Interviewer: The target is flavodoxin: MAKVGIFYGSTTGVTEDIAHKIAEKIDGAEIFNIDGNEDKLEDFDVLLLGTSTWGFGDLQDDWAAVVDDLASKDLSGKKVGYFGSGDQGTFSDTFMDGIAIIDEEIQKTGATIIGKTSTEGYEFNESRAVKNNEFLGLALDEVNQSELTDERIDVWVEQIKKEF

The starting binder is: NLEEDKQALFAEFKRLVEEGRPAAELRALLAKVDAYGRRYAFLSEEARNQSIRLRDSVLFYIGKAERREQ

Here is the predicted structure of the unmutated complex.
């Protein structure tokens, strides 16, 4: 049985709330603020990494403090999924870019990326987190599409459990 | 109107961030964002959420500027 760890970085609590909703749907999942817990990343089989994107494509502060060190971790044989929050309307040129910043370093660790999602139903101009017409993970928008969040989480969690 | 005022605030915000302007100038912008919210946030849930997110985004960069200035 896969050991699941959920690691979030959250400034206003939005991403933390999302992380808790995800944890409630995965039996035995452990949840951590990334601040002070980056040494636990190698302890899990499946890592779900949550971040927000701020302003003009900047990474949330807790993640920014550790992102340069992520590449040194050995995550070979492990699976990584991403989730994040942003504002596709106001900051439409940098939607979900925080996920892409983290992924650039995770790609160096040997991990397998899981939990990519469709861009259907979103209206943004550009995102570094889109590869081959898919988001690298779960993209949430509490500003413009908050009514869709619970369903998006439910569908995503049900699907990524099949990729564990 | 709402859209024109939002675009003006966003343009000023983008400029201040790109130029690395001091926290004091970002705090002056925050006051304008607060005034924008008082004027428009009651119009819809979307307008309220957009106002809150813009405010929190400005606060994020105020924090960065203050750390830079220490």
């Amino acid at each position: 049985m896969a050991k699941v760890g959920i690691f979030y970085g959250s400034t206003t609590g939005v991403t933390e709330d999302i992380a808790h909703k995800i944890a409630e749907k995965i039996d035995g999942a452990e949840i951590f603020n990334i601040d002070g817990n980056e040494d636990k990343l190698e302890d899990f089989d499946v890592l779900l990494l949550g971040t927000s994107t701020w302003g003009f494509g900047d990474l949330q502060d807790d993640w920014a403090a550790v992102v340069d060190d992520l590449a040194s971790k050995d995550l070979s044989g492990k699976k990584v999924g991403y989730f994040g929050s942003g504002d596709q309307g106001t900051f439409s040129d940098t939607f979900m870019d925080g996920i892409a910043i983290i992924d650039e370093e995770i790609q160096k660790t040997g991990a397998t990326i899981i939990g990519k999602t469709s861009t259907e139903g979103y209206e943004f101009n550009e995102s570094r987190a889109v590869k081959n017409n898919e988001f690298l993970g779960l993209a949430l928008d509490e500003v413009n599409q908050s009514e869709l969040t619970d369903e998006r989480i439910d569908v995503w969690v049900e699907q990524i459990k099949k990729e564990f | 109107n709402l859209e024109e005022d939002k675009q003006a605030l966003f343009a000023e915000f983008k400029r201040l961030v790109e130029e690395g302007r001091p926290a004091a100038e970002l705090r002056a912008l925050l006051a304008k964002v607060d005034a924008y919210g008082r004027r428009y946030a009651f119009l819809s849930e979307e307008a309220r959420n957009q106002s809150i997110r813009l405010r929190d985004s400005v606060l994020f960069y105020i924090g960065k500027a203050e750390r830079r200035e220490q």

Designer: Every structure here is modelled, so each effect on binding is a prediction rather than a measurement.

Interviewer: What does F13Y+K14R do in the first round?

Designer: It reduces predicted binding. Binder Phe13 and Lys14 originally rest against target Phe56, with Phe13 also reaching target Phe91. The variant cannot be placed reliably, and neither mutation can be blamed separately.

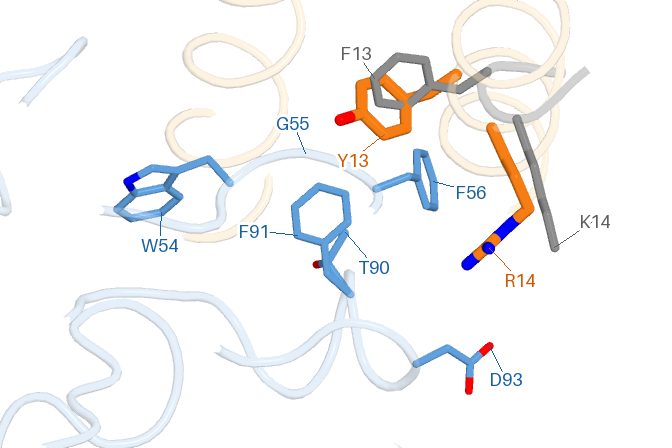
F13Y+K14R near target Phe56 and Phe91, with old side chains gray, new ones orange and target residues blue. These views use one predicted model apiece and draw its polar contacts as dashes; the description keeps to bonds found in a majority of the models.

Interviewer: What about F10V?

Designer: Predicted binding improves greatly, making this the running best. On the binder's first helix, Phe10 touches target Phe56, Thr90 and Phe91, while valine keeps only Phe56. A smaller hydrophobic group may fit more comfortably beside those rings.

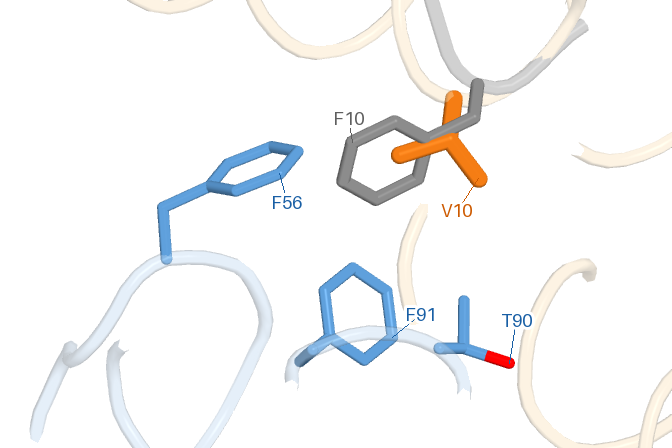
F10V beside target Phe56, Thr90 and Phe91.

Interviewer: And F13L, one helical turn along?

Designer: It brings a large improvement in predicted binding and is carried forward. Leucine keeps target Phe56 but gives up Phe91, while binder Tyr61 regains contact with target Phe56. Again, less bulk may ease crowding.

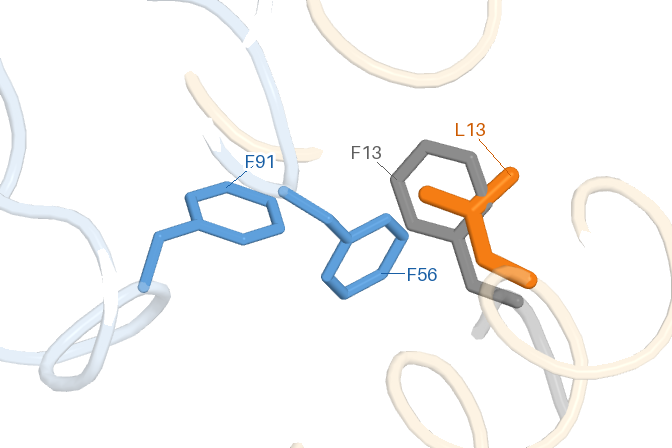
F13L beside target Phe56 and Phe91.

Interviewer: How does K14I+L54I fare?

Designer: Predicted binding is sharply reduced. Binder Lys14 lies against target Phe56 and binder Leu54 grazes target Phe91, but the variant has no dependable placement. Isoleucine branches near the backbone, which might disturb either site.

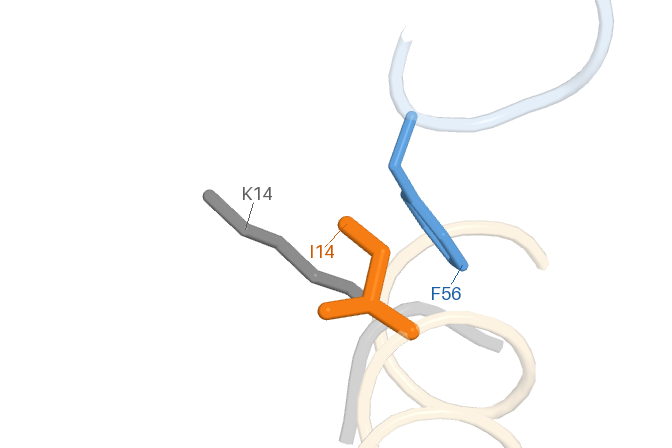
K14I beside target Phe56.

Interviewer: What happens with D56N?

Designer: Predicted binding is essentially unchanged, so the running best stays. Asparagine keeps the aspartate's contact with target Trp54 and loses Thr12, suggesting that the negative charge is dispensable.

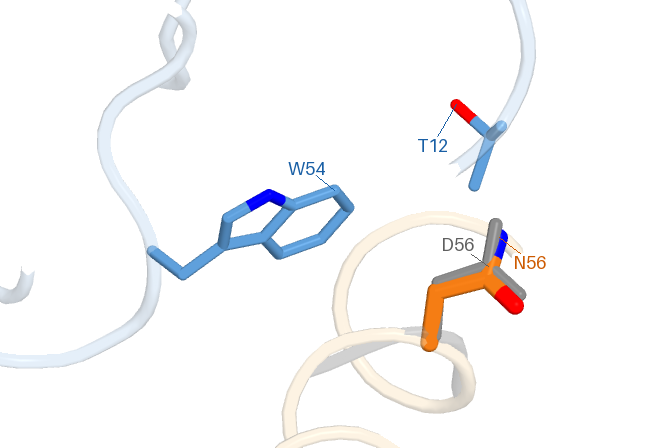
D56N beside target Thr12 and Trp54.

Interviewer: And L13M+Q50S?

Designer: The pair leaves predicted binding about level and is not kept. Methionine adds target Phe91 to leucine's Phe56 contact, while serine loses glutamine's hydrogen bond to target Asn144. The effects could be small or could cancel.

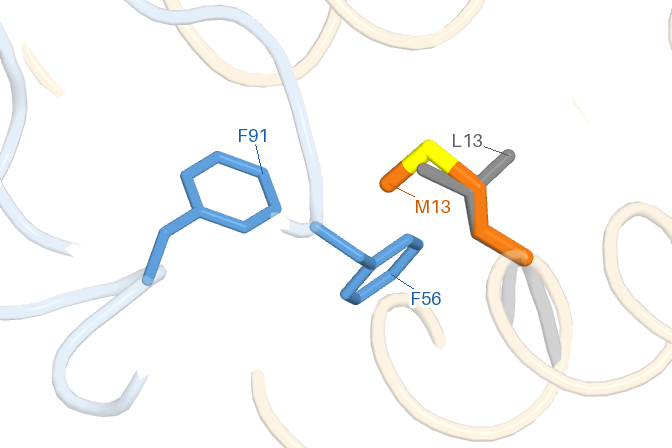
L13M beside target Phe56 and Phe91.

Interviewer: What comes of K14F+S57Y?

Designer: A large reduction in predicted binding, with no trustworthy bound arrangement. Beforehand, binder Lys14 and Ser57 meet target Phe56 and Phe91, respectively. There may be too little room for a ring at one or both sites.

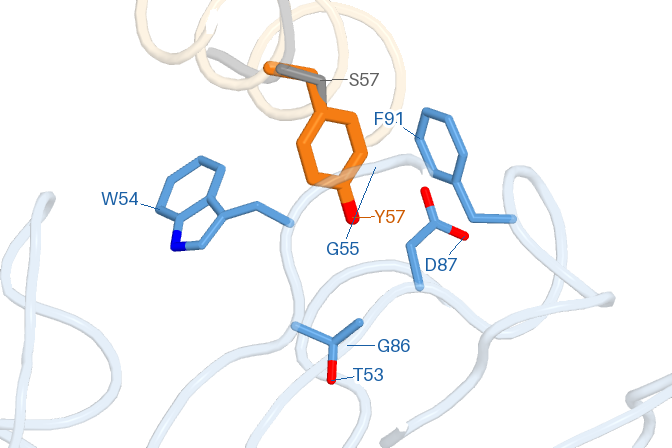
S57Y near target Trp54, Gly55 and Phe91.

Interviewer: How about Y61W?

Designer: Predicted binding is greatly reduced. Binder Tyr61 lies against target Gly55, Phe56 and Asp58, hydrogen-bonding to Asp58 and the Phe56 backbone. With tryptophan the binder sits differently, and the new ring meets target Thr12, Val14 and Trp54. It probably cannot reproduce tyrosine's fit.

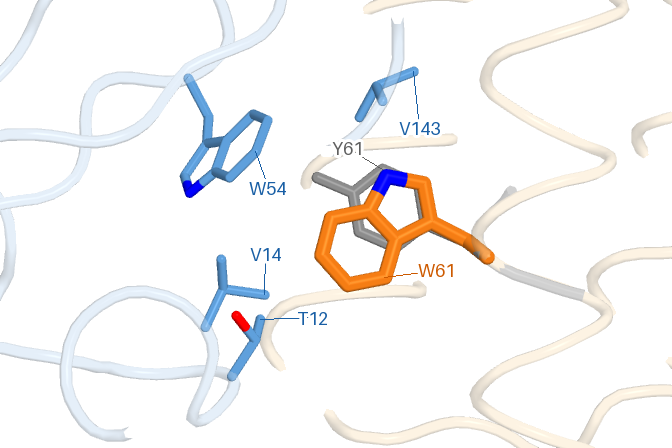
Y61W near target Thr12, Val14 and Trp54, with the old binder laid onto the new pose.

Interviewer: What does R53S do?

Designer: Predicted binding hardly moves, so arginine stays. It hydrogen-bonds to the backbone of target Thr53 and touches Trp54, Asp87 and Val143. Serine keeps target Val143 and hydrogen-bonds to Asp87, which may offset its shorter reach.

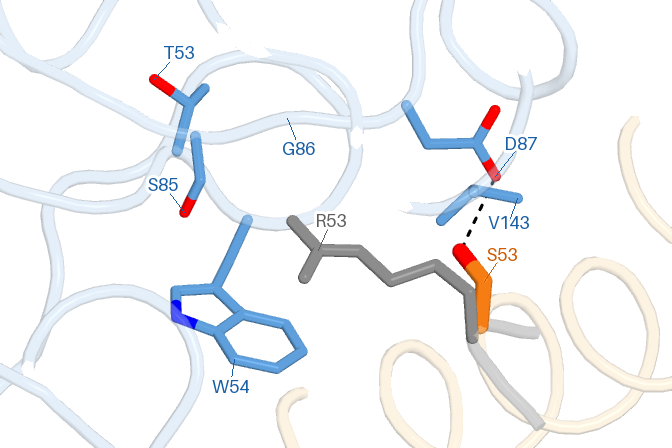
R53S near target Thr53, Trp54, Asp87 and Val143.

Interviewer: And E46V+R53S?

Designer: Predicted binding is improved, and both mutations join the running best. Binder Ser53 again bonds to target Asp87, binder Lys6 gains target Gly89 and Thr90, and binder Leu13 reaches target Phe91. Since R53S alone is neutral, E46V appears to matter, perhaps jointly with it. Its own contacts do not explain why: like glutamate, valine only brushes target Val143 and Asn144.

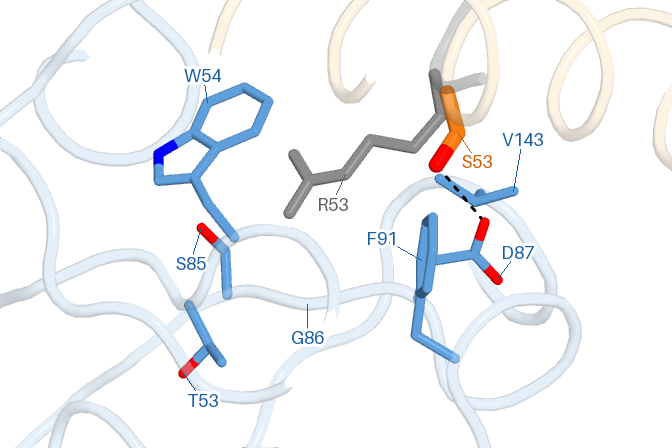
R53S near target Asp87, Phe91 and Val143.

Interviewer: Where does L2A+K6F lead?

Designer: To strongly reduced predicted binding. Binder position 2 has no lasting target contact either way. Phenylalanine keeps target Thr90 but loses lysine's hydrogen bond to the Gly89 backbone, and binder Gln50 lets go of target Val143 and Asn144. Either mutation could be responsible.

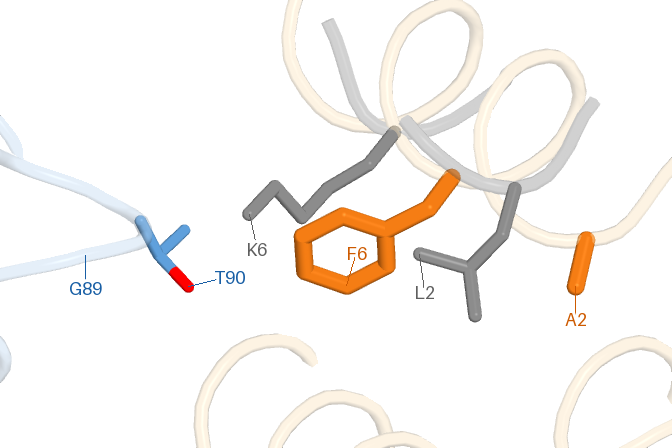
L2A+K6F with target Gly89 and Thr90.

Interviewer: What about Q50L+F60V?

Designer: That round reduces predicted binding substantially. Leucine retains target Val143 but cannot make glutamine's hydrogen bond to Asn144. Valine retains target Trp54 but loses phenylalanine's contact with Asp58. Both losses may contribute.

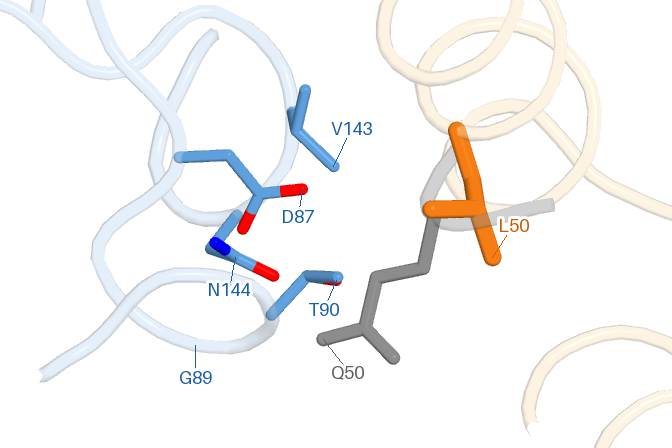
Q50L near target Val143 and Asn144.

Interviewer: And N49M?

Designer: Predicted binding is much the same, and the mutation is dropped. Both side chains lean on target Val143, so a more hydrophobic one seems to add little.

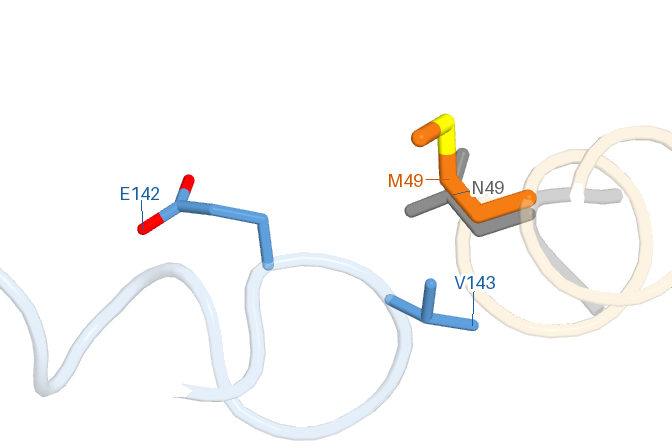
N49M beside target Glu142 and Val143.

Interviewer: What is the effect of L26F?

Designer: No appreciable change in predicted binding, so leucine remains. This position is on the binder's second helix, where neither residue touches the target consistently.

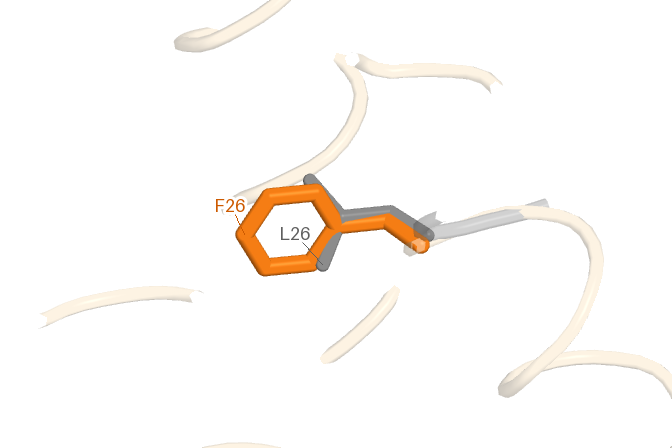
L26F, with no target residue close enough to be drawn.

Interviewer: How does Q50D+F60L compare?

Designer: Predicted binding is reduced. Aspartate gives up glutamine's contacts with target Val143 and Asn144 and sits near target Asp87, where like charges probably repel. Leucine keeps target Trp54 but loses Asp58, so charge may be only part of the cause.

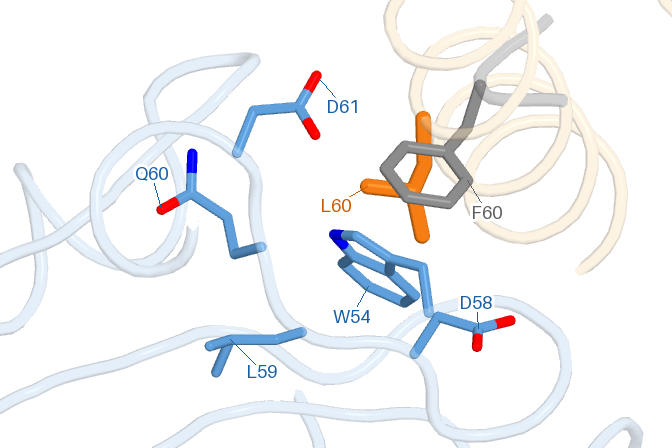
F60L near target Trp54 and Asp58.

Interviewer: What happens with K6L?

Designer: Predicted binding holds about steady, and lysine is retained. Leucine loses the hydrogen bond to target Gly89 and only skims Thr90, while binder Ser57 gains a bond to the backbone of target Gly55. Lysine's bond therefore seems replaceable, and its loss alone is unlikely to explain L2A+K6F.

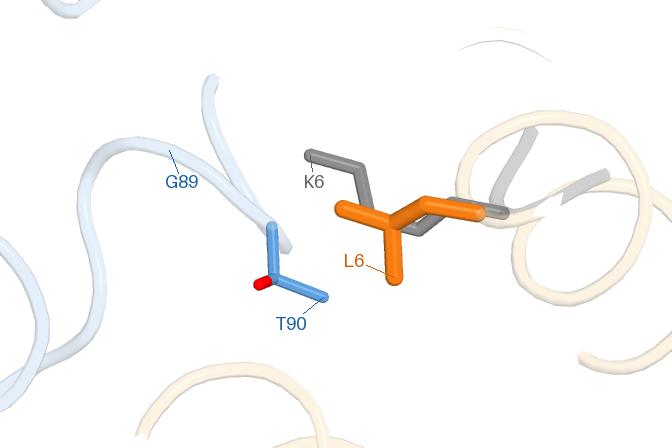
K6L beside target Gly89 and Thr90.

Interviewer: And Y61Q?

Designer: It causes a large reduction in predicted binding. Glutamine still hydrogen-bonds to target Asp58, but loses tyrosine's packing and its bond to the backbone of target Phe56. That remaining polar link apparently cannot stand in for the ring.

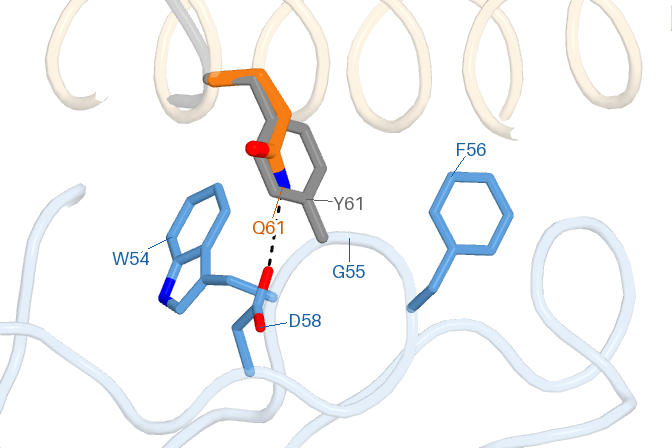
Y61Q near target Gly55, Phe56 and Asp58.

Interviewer: Which design is best overall?

Designer: The one carrying F10V+F13L+E46V+R53S, with a confidently modelled interface and greatly improved predicted binding over the start: NLEEDKQALVAELKRLVEEGRPAAELRALLAKVDAYGRRYAFLSEVARNQSISLRDSVLFYIGKAERREQ

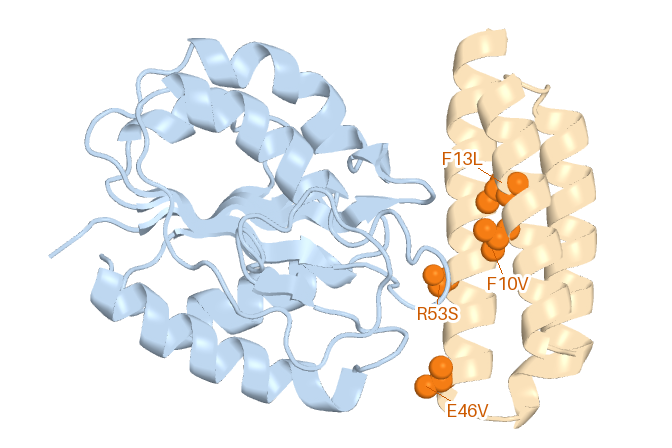
The final complex, with the target pale blue, the binder pale orange and side chains that differ from the start as orange spheres.

Interviewer: What does this target want from a binder?

Designer: The predictions favor moderately sized hydrophobic side chains, binder Val10 and Leu13, against the target's Phe56 and Phe91 patch. They favor tyrosine at binder position 61, combining packing with hydrogen bonds to target Phe56 and Asp58. Binder Val46 is favored together with a small polar Ser53 facing target Asp87.

They also support keeping binder Phe60 against target Trp54 and Asp58, binder Gln50 by target Asn144, and binder Lys14 and Ser57 by the aromatic patch, though that evidence comes from paired mutations, and a pair containing Q50S is tolerated. Binder Lys64 and Arg67 form modelled salt bridges with target Asp58 and Asp61, but are never varied.

On the binder, the predictions argue against phenylalanine at 10 or 13 and tryptophan or glutamine at 61. Less certainly, they discourage a bulky residue at 57, a smaller one at 60, and a negative charge at 50.